Target, a helix-turn-helix domain from Pseudomonadota: MDLQAIFTTRFKQARKAKKLTQEQLGIAIGLDEFVASTRINRYEKGIHLPDLQTLARIAEILDVPPAFFFAEDVLAENILIFKMNNNEKKASMKTNPLQNKFSDLK

Starting binder, a nanobody (VHH): QVQLQESGGGLVQAGGSLRLSCTVSGRISRNYSMGWFRQAAGKGREFVAAMIEKINFTYHTDSVKGRFTISKDSAKNTMYLQMNSLKPEDTAVYYCAHGDRAGYVMTPSSYDNWGQGTQVTVSS

Computed backbone of the complex, before any changes:
Amino acid sequence: MDLQAIFTTRFKQARKAKKLTQEQLGIAIGLDEFVASTRINRYEKGIHLPDLQTLARIAEILDVPPAFFFAEDVLAENILIFKMNNNEKKASMKTNPLQNKFSDLK
Amino acid sequence: QVQLQESGGGLVQAGGSLRLSCTVSGRISRNYSMGWFRQAAGKGREFVAAMIEKINFTYHTDSVKGRFTISKDSAKNTMYLQMNSLKPEDTAVYYCAHGDRAGYVMTPSSYDNWGQGTQVTVSS
Repeated sequence: MDLQAIFTTRFKQARKAKKLTQEQLGIAIGLDEFVASTRINRYEKGIHLPDLQTLARIAEILDVPPAFFFAEDVLAENILIFKMNNNEKKASMKTNPLQNKFSDLK
Repeated sequence: QVQLQESGGGLVQAGGSLRLSCTVSGRISRNYSMGWFRQAAGKGREFVAAMIEKINFTYHTDSVKGRFTISKDSAKNTMYLQMNSLKPEDTAVYYCAHGDRAGYVMTPSSYDNWGQGTQVTVSS
């Protein structure tokens, strides 16, 4: 498992999906405009890894669960589907089957 | 010295709409971000939406996405929050905020200047 390659692929995928430039993402997570694009580019190329606080901010702005960045193809897709279904669960008063699946995941 | 003035709050029935305004005046050395926060009675101040005009970036918290829209009229130095499909849970004092340096847009400490707030009350 090449975790660095997974991370850089998912990072770029999430950023592109939100239609944000590297500069825009960097500014949105609190980086100074003069270093924003350089810092994000280094994360995307795998030269530097963000710390967990920075990654949490990136995940929030890109609207993906942090786990997405470390998931291979099918798992990454399922994580996004799970997030979408969980949002529908919050909009419903009904019992949600996904909540039962959480209790089964031991 | 940046000064912020909110207006547009009031009482509205659930499902209704309001548009909040925030006029910015005074000396602005750098306009990094503008934001809307809200505080319900007995609660902490909660992020609602933010914008960074220079890069055409806007962001809305999940609970208001699709219902609230942040925007700006640069000719009037006025930021707006259009609030549609209002719910009783949206009842709060709404504050506009301005940050003139780098900072994470969802964090209140990233903002240097705050308005005095405008009450929004959504009745069922």

Residues are numbered sequentially along each chain, not by an antibody scheme. The site is largely helical, with the target's nonpolar Leu20, Ile27, Ala28, Ile29 and Ile61 lying among polar residues such as Gln24, Asp32, Glu33, Arg57 and Glu60. The starting binder, the first running best, engages it through all three CDR loops. All structures and effects described here come from calculation rather than experiment.

## Variant 1

With R30P in CDR1 and Y59G in CDR2, predicted binding is essentially unchanged. The binder's Arg30 forms a salt bridge with target Glu33, while its Tyr59 hydrogen-bonds to target Glu60 and lies against Glu60 and Ile61. Neither replacement keeps a stable contact, which suggests that these interactions contribute little on balance. The starting design remains the running best.

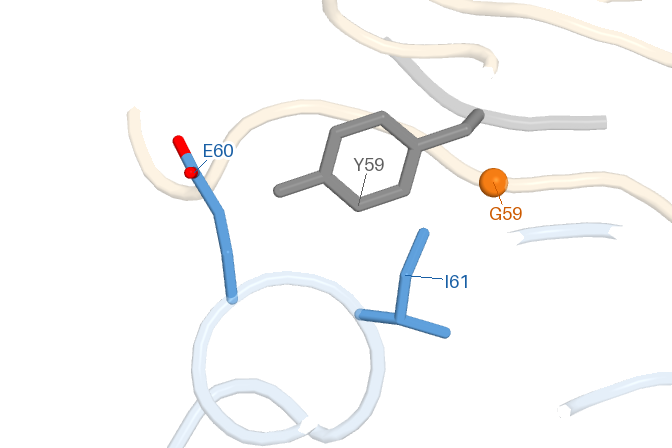
Y59G near target Glu60 and Ile61, with the old side chain gray, the new one orange and target residues blue. The close-ups each come from a single predicted structure, whose polar contacts are dashed; the text counts only contacts that most of the models share.

## Variant 2

The edits I28T and Y32S in CDR1 and Y104G in CDR3 are strongly disfavored by the calculation. No reliable binding mode emerges. Before editing, the binder's Ile28 has no lasting contact, Tyr32 rests on target Ile27, and Tyr104 lies against target Ile29, Arg57 and Ile61. Glycine cannot replace a ring that covers this largely nonpolar surface, a plausible cause, although the edits are not separated.

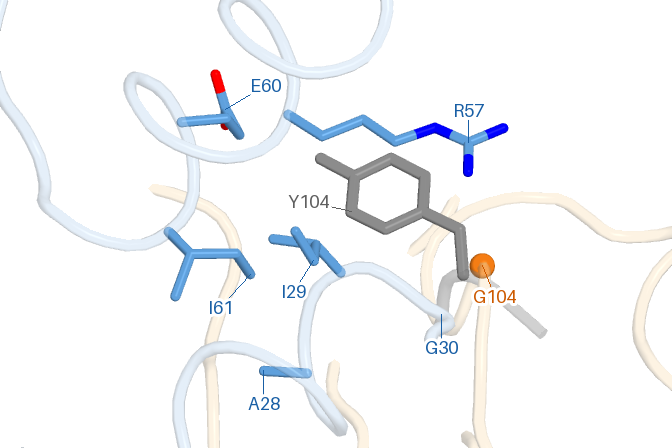
Y104G, laid onto the earlier design's pose, with target Ile29, Arg57 and Ile61.

## Variant 3

Combining Y32I in CDR1 with A102V and G103V in CDR3 is expected to reduce affinity greatly. The complex cannot be modelled with confidence. Besides losing the ring that meets target Ile27, the binder gains bulk where Ala102 skims target Gly30, Leu31 and Asp32, and where Gly103 grazes Ile27 and Gly30. Branched valines may crowd this close approach or distort the loop.

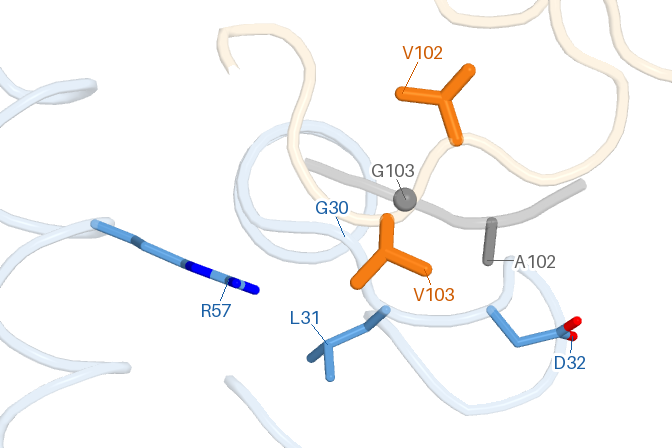
A102V and G103V, laid onto the earlier design's pose, with target Gly30, Leu31, Asp32 and Arg57.

## Variant 4

Predicted binding is reduced by Y32N in CDR1 together with M106F and T107S in CDR3. The binder's Phe106 reaches target Ile61 as well as Glu60, which methionine already touches. Asn32 loses target Ile27, and position 107 stays out of contact. The pose shifts: Tyr104 gains a hydrogen bond to target Glu60, Ile52 moves from target Ile27 to Ala28, Phe57 leaves Ala28, and the Arg30 salt bridge breaks. The rearrangement may cost more than the new contacts return.

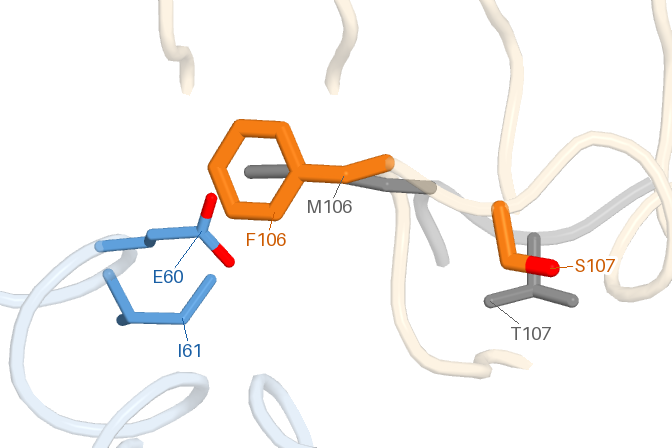
M106F and T107S beside target Glu60 and Ile61.

## Variant 5

The CDR3 edits A102P and M106L are expected to enhance affinity. The binder's Pro102 settles against target Asp32, which alanine only brushes, and Leu106 extends methionine's contact with target Glu60 to Ile61. Proline may also stiffen the loop, and leucine offers a compact nonpolar partner for isoleucine. Either or both could account for the gain, and the pair is carried forward in the new running best.

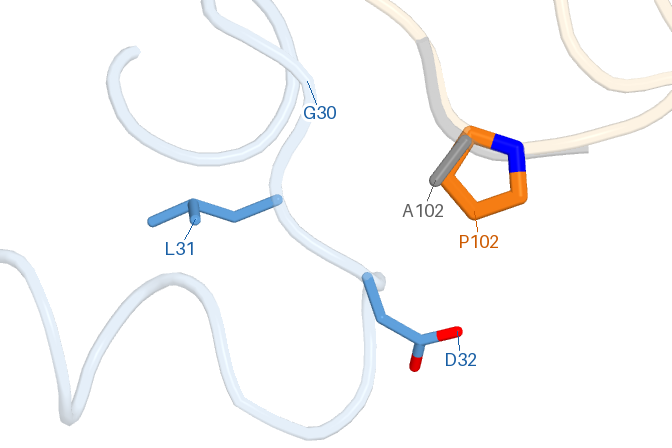
A102P beside target Gly30, Leu31 and Asp32.

## Variant 6

With N56K in CDR2 and Y104L in CDR3, the binder is far less likely to bind, by the model. Its placement becomes uncertain. In the running best, its Asn56 makes a backbone hydrogen bond with target Gln24, which a lysine could in principle retain. Leucine at 104 remains hydrophobic but may lack the reach and flat face to span target Ile29, Arg57 and Ile61.

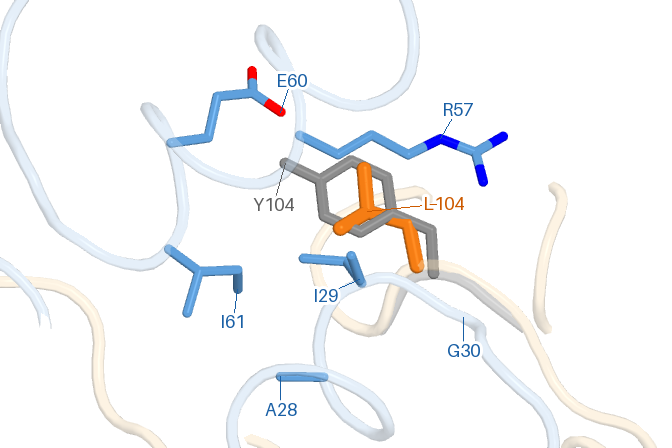
Y104L with target Ile29, Arg57, Glu60 and Ile61.

## Variant 7

The adjacent CDR3 edits G103Y and Y104I are computed to be highly unfavorable. No dependable pose is found. In effect, the binder's tyrosine moves back one position, to where glycine passes close to target Ile27, Ala28 and Gly30. There may be no room for it there, and isoleucine may cover target Ile29, Arg57 and Ile61 poorly.

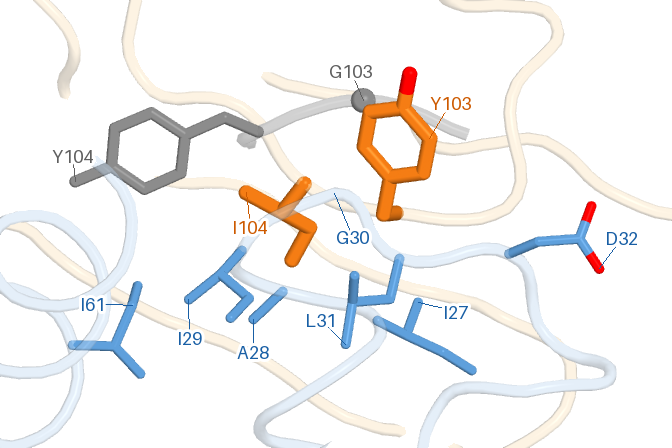
Y104I and G103Y, laid onto the earlier design's pose, with target Ile27 through Asp32 and Ile61.

## Variant 8

Predicted binding is sharply reduced by Y32S in CDR1 with L106Q in CDR3. The binder's Ser32 gives up contact with target Ile27 and Glu33, and Gln106 only grazes target Glu60 and Ile61. Tyr104 gains a hydrogen bond to Glu60, but Asn56 and Phe57 release target Gln24, and Val105 loses its backbone hydrogen bond to target Ala28. A polar amide is probably a poor substitute for leucine beside Ile61, though that edit is not tested alone.

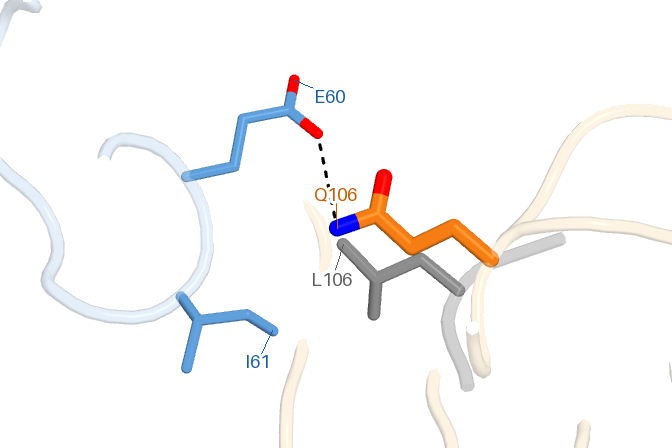
L106Q beside target Glu60 and Ile61.

## Variant 9

The calculation strongly disfavors G103F with Y104F in CDR3. The binder has no well-defined position on the target. Phenylalanine at 104 preserves the ring that meets target Ile29, Arg57 and Ile61, so suspicion falls on the bulk at 103, next to target Ala28 and Gly30. A role for the missing hydroxyl cannot be excluded.

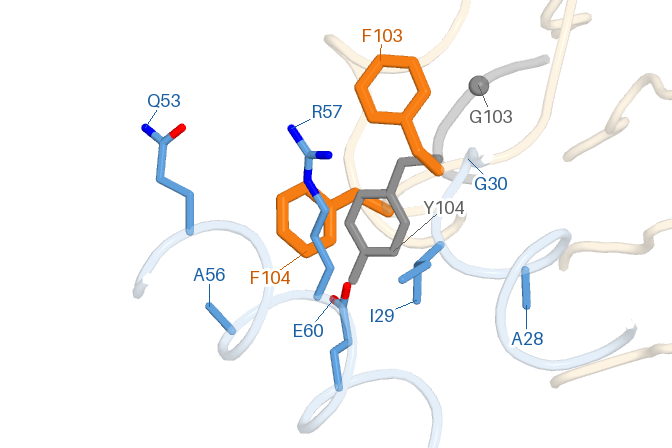
Y104F and G103F with target residues including Ala28, Ile29, Gly30, Arg57 and Glu60.

## Variant 10

With N31I in CDR1 and S110G in CDR3, predicted binding is improved. Neither binder position holds a stable contact before or after editing. Asn56 and Phe57 even lose their interactions with target Gln24, and Val105 its backbone bond to target Ala28, so the contacts do not explain the result. Both edits enter the running best.

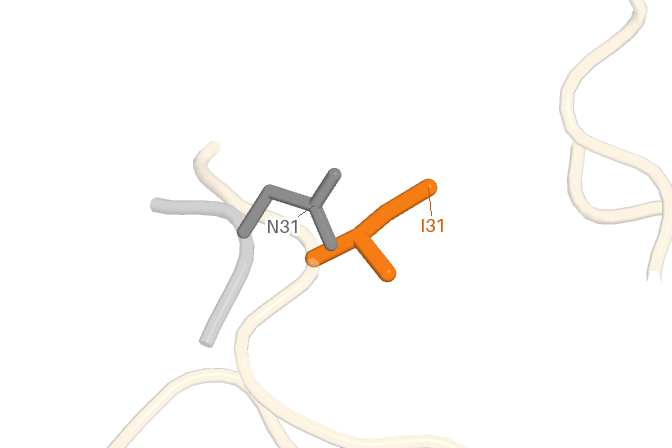
N31I, with no target residue close enough to be drawn.

## Variant 11

Pairing I52T in CDR2 with Y104Q in CDR3 is expected to reduce affinity substantially. The model cannot settle on a complex. Both edits make a hydrophobic contact more polar, that of the binder's Ile52 with target Ile27 and that of Tyr104 with target Ile29, Arg57 and Ile61. Glutamine can hydrogen-bond, but presumably cannot bury this surface as a ring does.

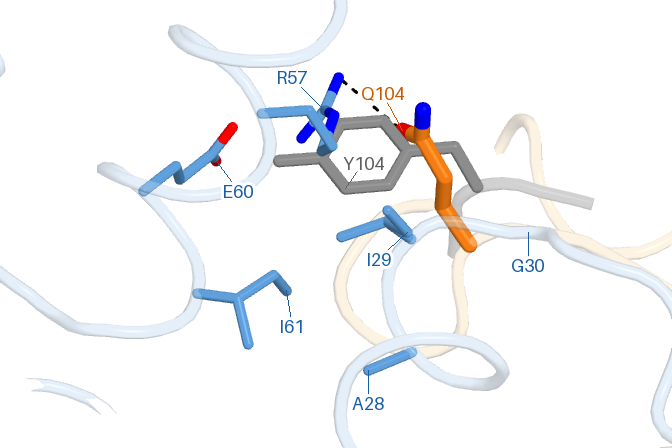
Y104Q with target Ile29, Arg57, Glu60 and Ile61.

## Variant 12

Y32R in CDR1 and V105S in CDR3 are together computed to be very unfavorable. No credible pose results. In the running best, the binder's Tyr32 only skims target Ile27, Leu31 and Glu33, and Val105 lightly touches target Ala28. Such faint contacts hardly explain the loss, though valine may help shape CDR3 in a way serine does not.

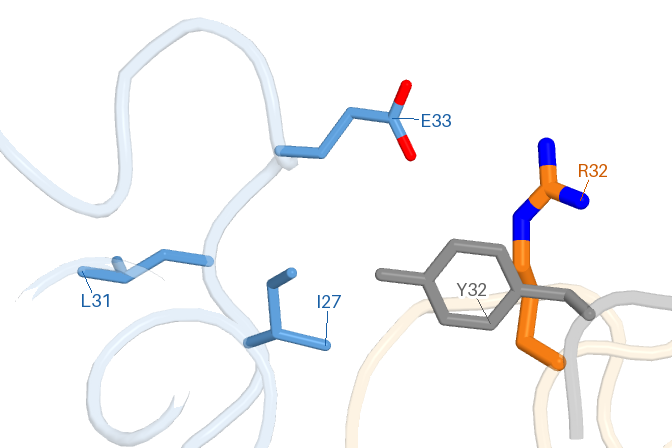
Y32R near target Ile27, Leu31 and Glu33.

## Variant 13

Y32S in CDR1, with G99A and T107R in CDR3, makes the binder more likely to bind, by the model. Its Arg107 forms a salt bridge with target Glu60, where threonine has no lasting contact. Ser32 sheds tyrosine's light contacts, and position 99 remains off the interface. Elsewhere, binder Ile31 meets target Glu33, Ile55 meets target Glu23, and Asn56 regains its bond to target Gln24. Ile52 leaves target Ile27, and the salt bridges from Arg30 to target Glu33 and Asp62 to target Lys83 disappear.

The new charge pair is a plausible, unisolated source of the gain. Since Ser32 is tolerated here, the losses in variants 2 and 8 more likely stem from their other edits. All three edits join the running best.

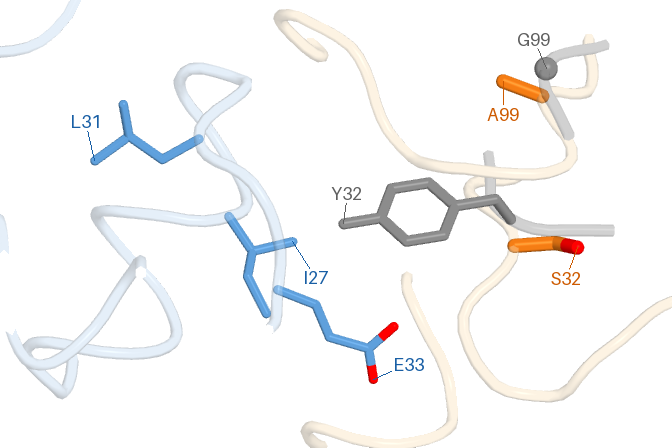
Y32S and G99A, shown with target Ile27, Leu31 and Glu33.

## Variant 14

Under the CDR3 edits R101T and V105M, predicted binding is greatly reduced. Threonine removes the salt bridge between the binder's Arg101 and target Asp32. Val105 lies against target Ala28, their backbones hydrogen-bonded, whereas Met105 contacts target Ile61 instead. The pose shifts, and CDR2 loses contacts with target Glu23 and Gln24. A new salt bridge from framework Lys65 to target Asp63 and a hydrogen bond from Tyr104 to target Arg57 apparently do not compensate.

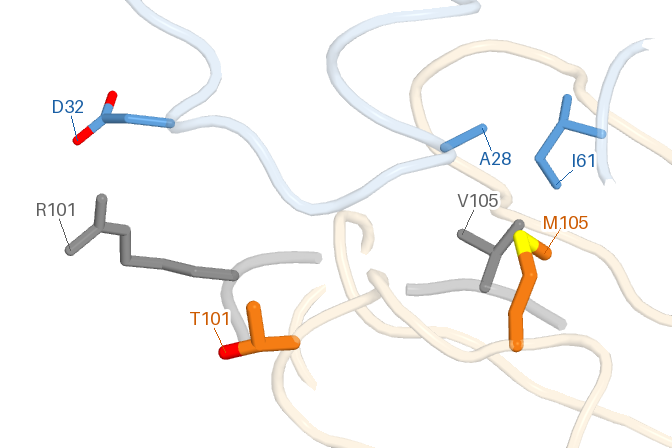
V105M and R101T with target Ala28, Asp32 and Ile61.

## Variant 15

F57L in CDR2, with V105P and R107M in CDR3, is heavily disfavored by the calculation. The binding mode is left unresolved. Leucine shrinks the binder side chain lying against target Leu20, Gln24 and Ala28. Proline lacks the amide hydrogen that the backbone bond to Ala28 may need, and methionine cannot form a salt bridge with target Glu60. Any of these could contribute.

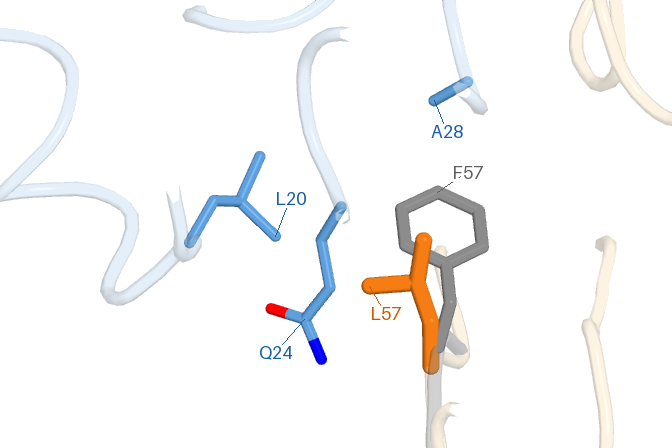
F57L, laid onto the earlier design's pose, with target Leu20, Gln24 and Ala28.

## Variant 16

With Y104G and V105I in CDR3, the binder is much less likely to bind, by the model. No trustworthy complex is obtained. Isoleucine only modestly enlarges the valine facing target Ala28. Glycine, however, removes the ring against target Ile29, Arg57 and Ile61 and the hydrogen bond to Glu60, making it the likelier cause.

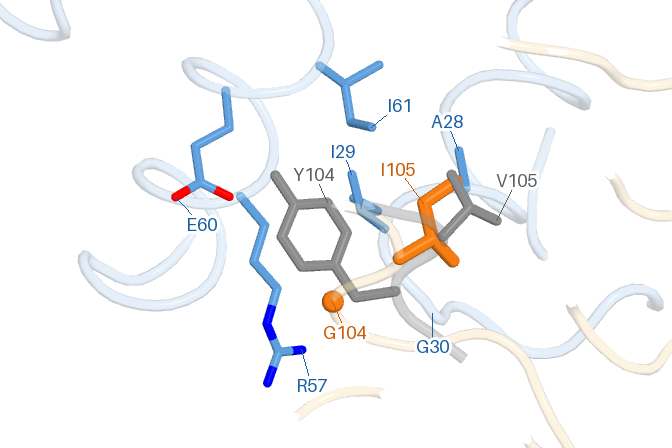
Y104G and V105I with target Ala28, Ile29, Arg57, Glu60 and Ile61.

## What the predictions favor

The best design overall is variant 13, carrying N31I, Y32S, G99A, A102P, M106L, T107R and S110G. Its interface is modelled with confidence, and its predicted binding is greatly improved over the start.

Final sequence: QVQLQESGGGLVQAGGSLRLSCTVSGRISRISSMGWFRQAAGKGREFVAAMIEKINFTYHTDSVKGRFTISKDSAKNTMYLQMNSLKPEDTAVYYCAHADRPGYVLRPSGYDNWGQGTQVTVSS

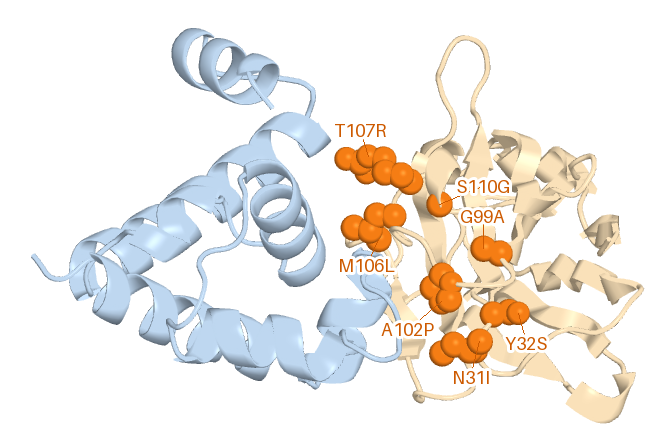
The whole final complex, with the target pale blue, the binder pale orange and side chains that differ from the start as orange spheres.

For this target, the predictions favor a CDR3 with tyrosine at 104 over target Ile29, Arg57 and Ile61, flanked by glycine at 103 and valine at 105 near target Ala28. Every variant replacing one of these fares far worse, although always alongside other edits. Proline at 102 and leucine at 106 are favored as a pair, adding compact nonpolar contact. Positive side chains suit the acidic residues, with binder Arg101, Arg107 and Lys54 meeting target Asp32, Glu60 and Glu33, respectively. In CDR2, the nonpolar Ile55 and Phe57 cover the target from Leu20 to Ala28, though their individual contributions are not established.

The binder's Arg30, Tyr32 and Tyr59 appear replaceable in at least some backgrounds. The calculations argue against bulk at 103, loss of the tyrosine at 104, substitution of Val105 and, more tentatively, a polar side chain at 106 or loss of the charge at 101.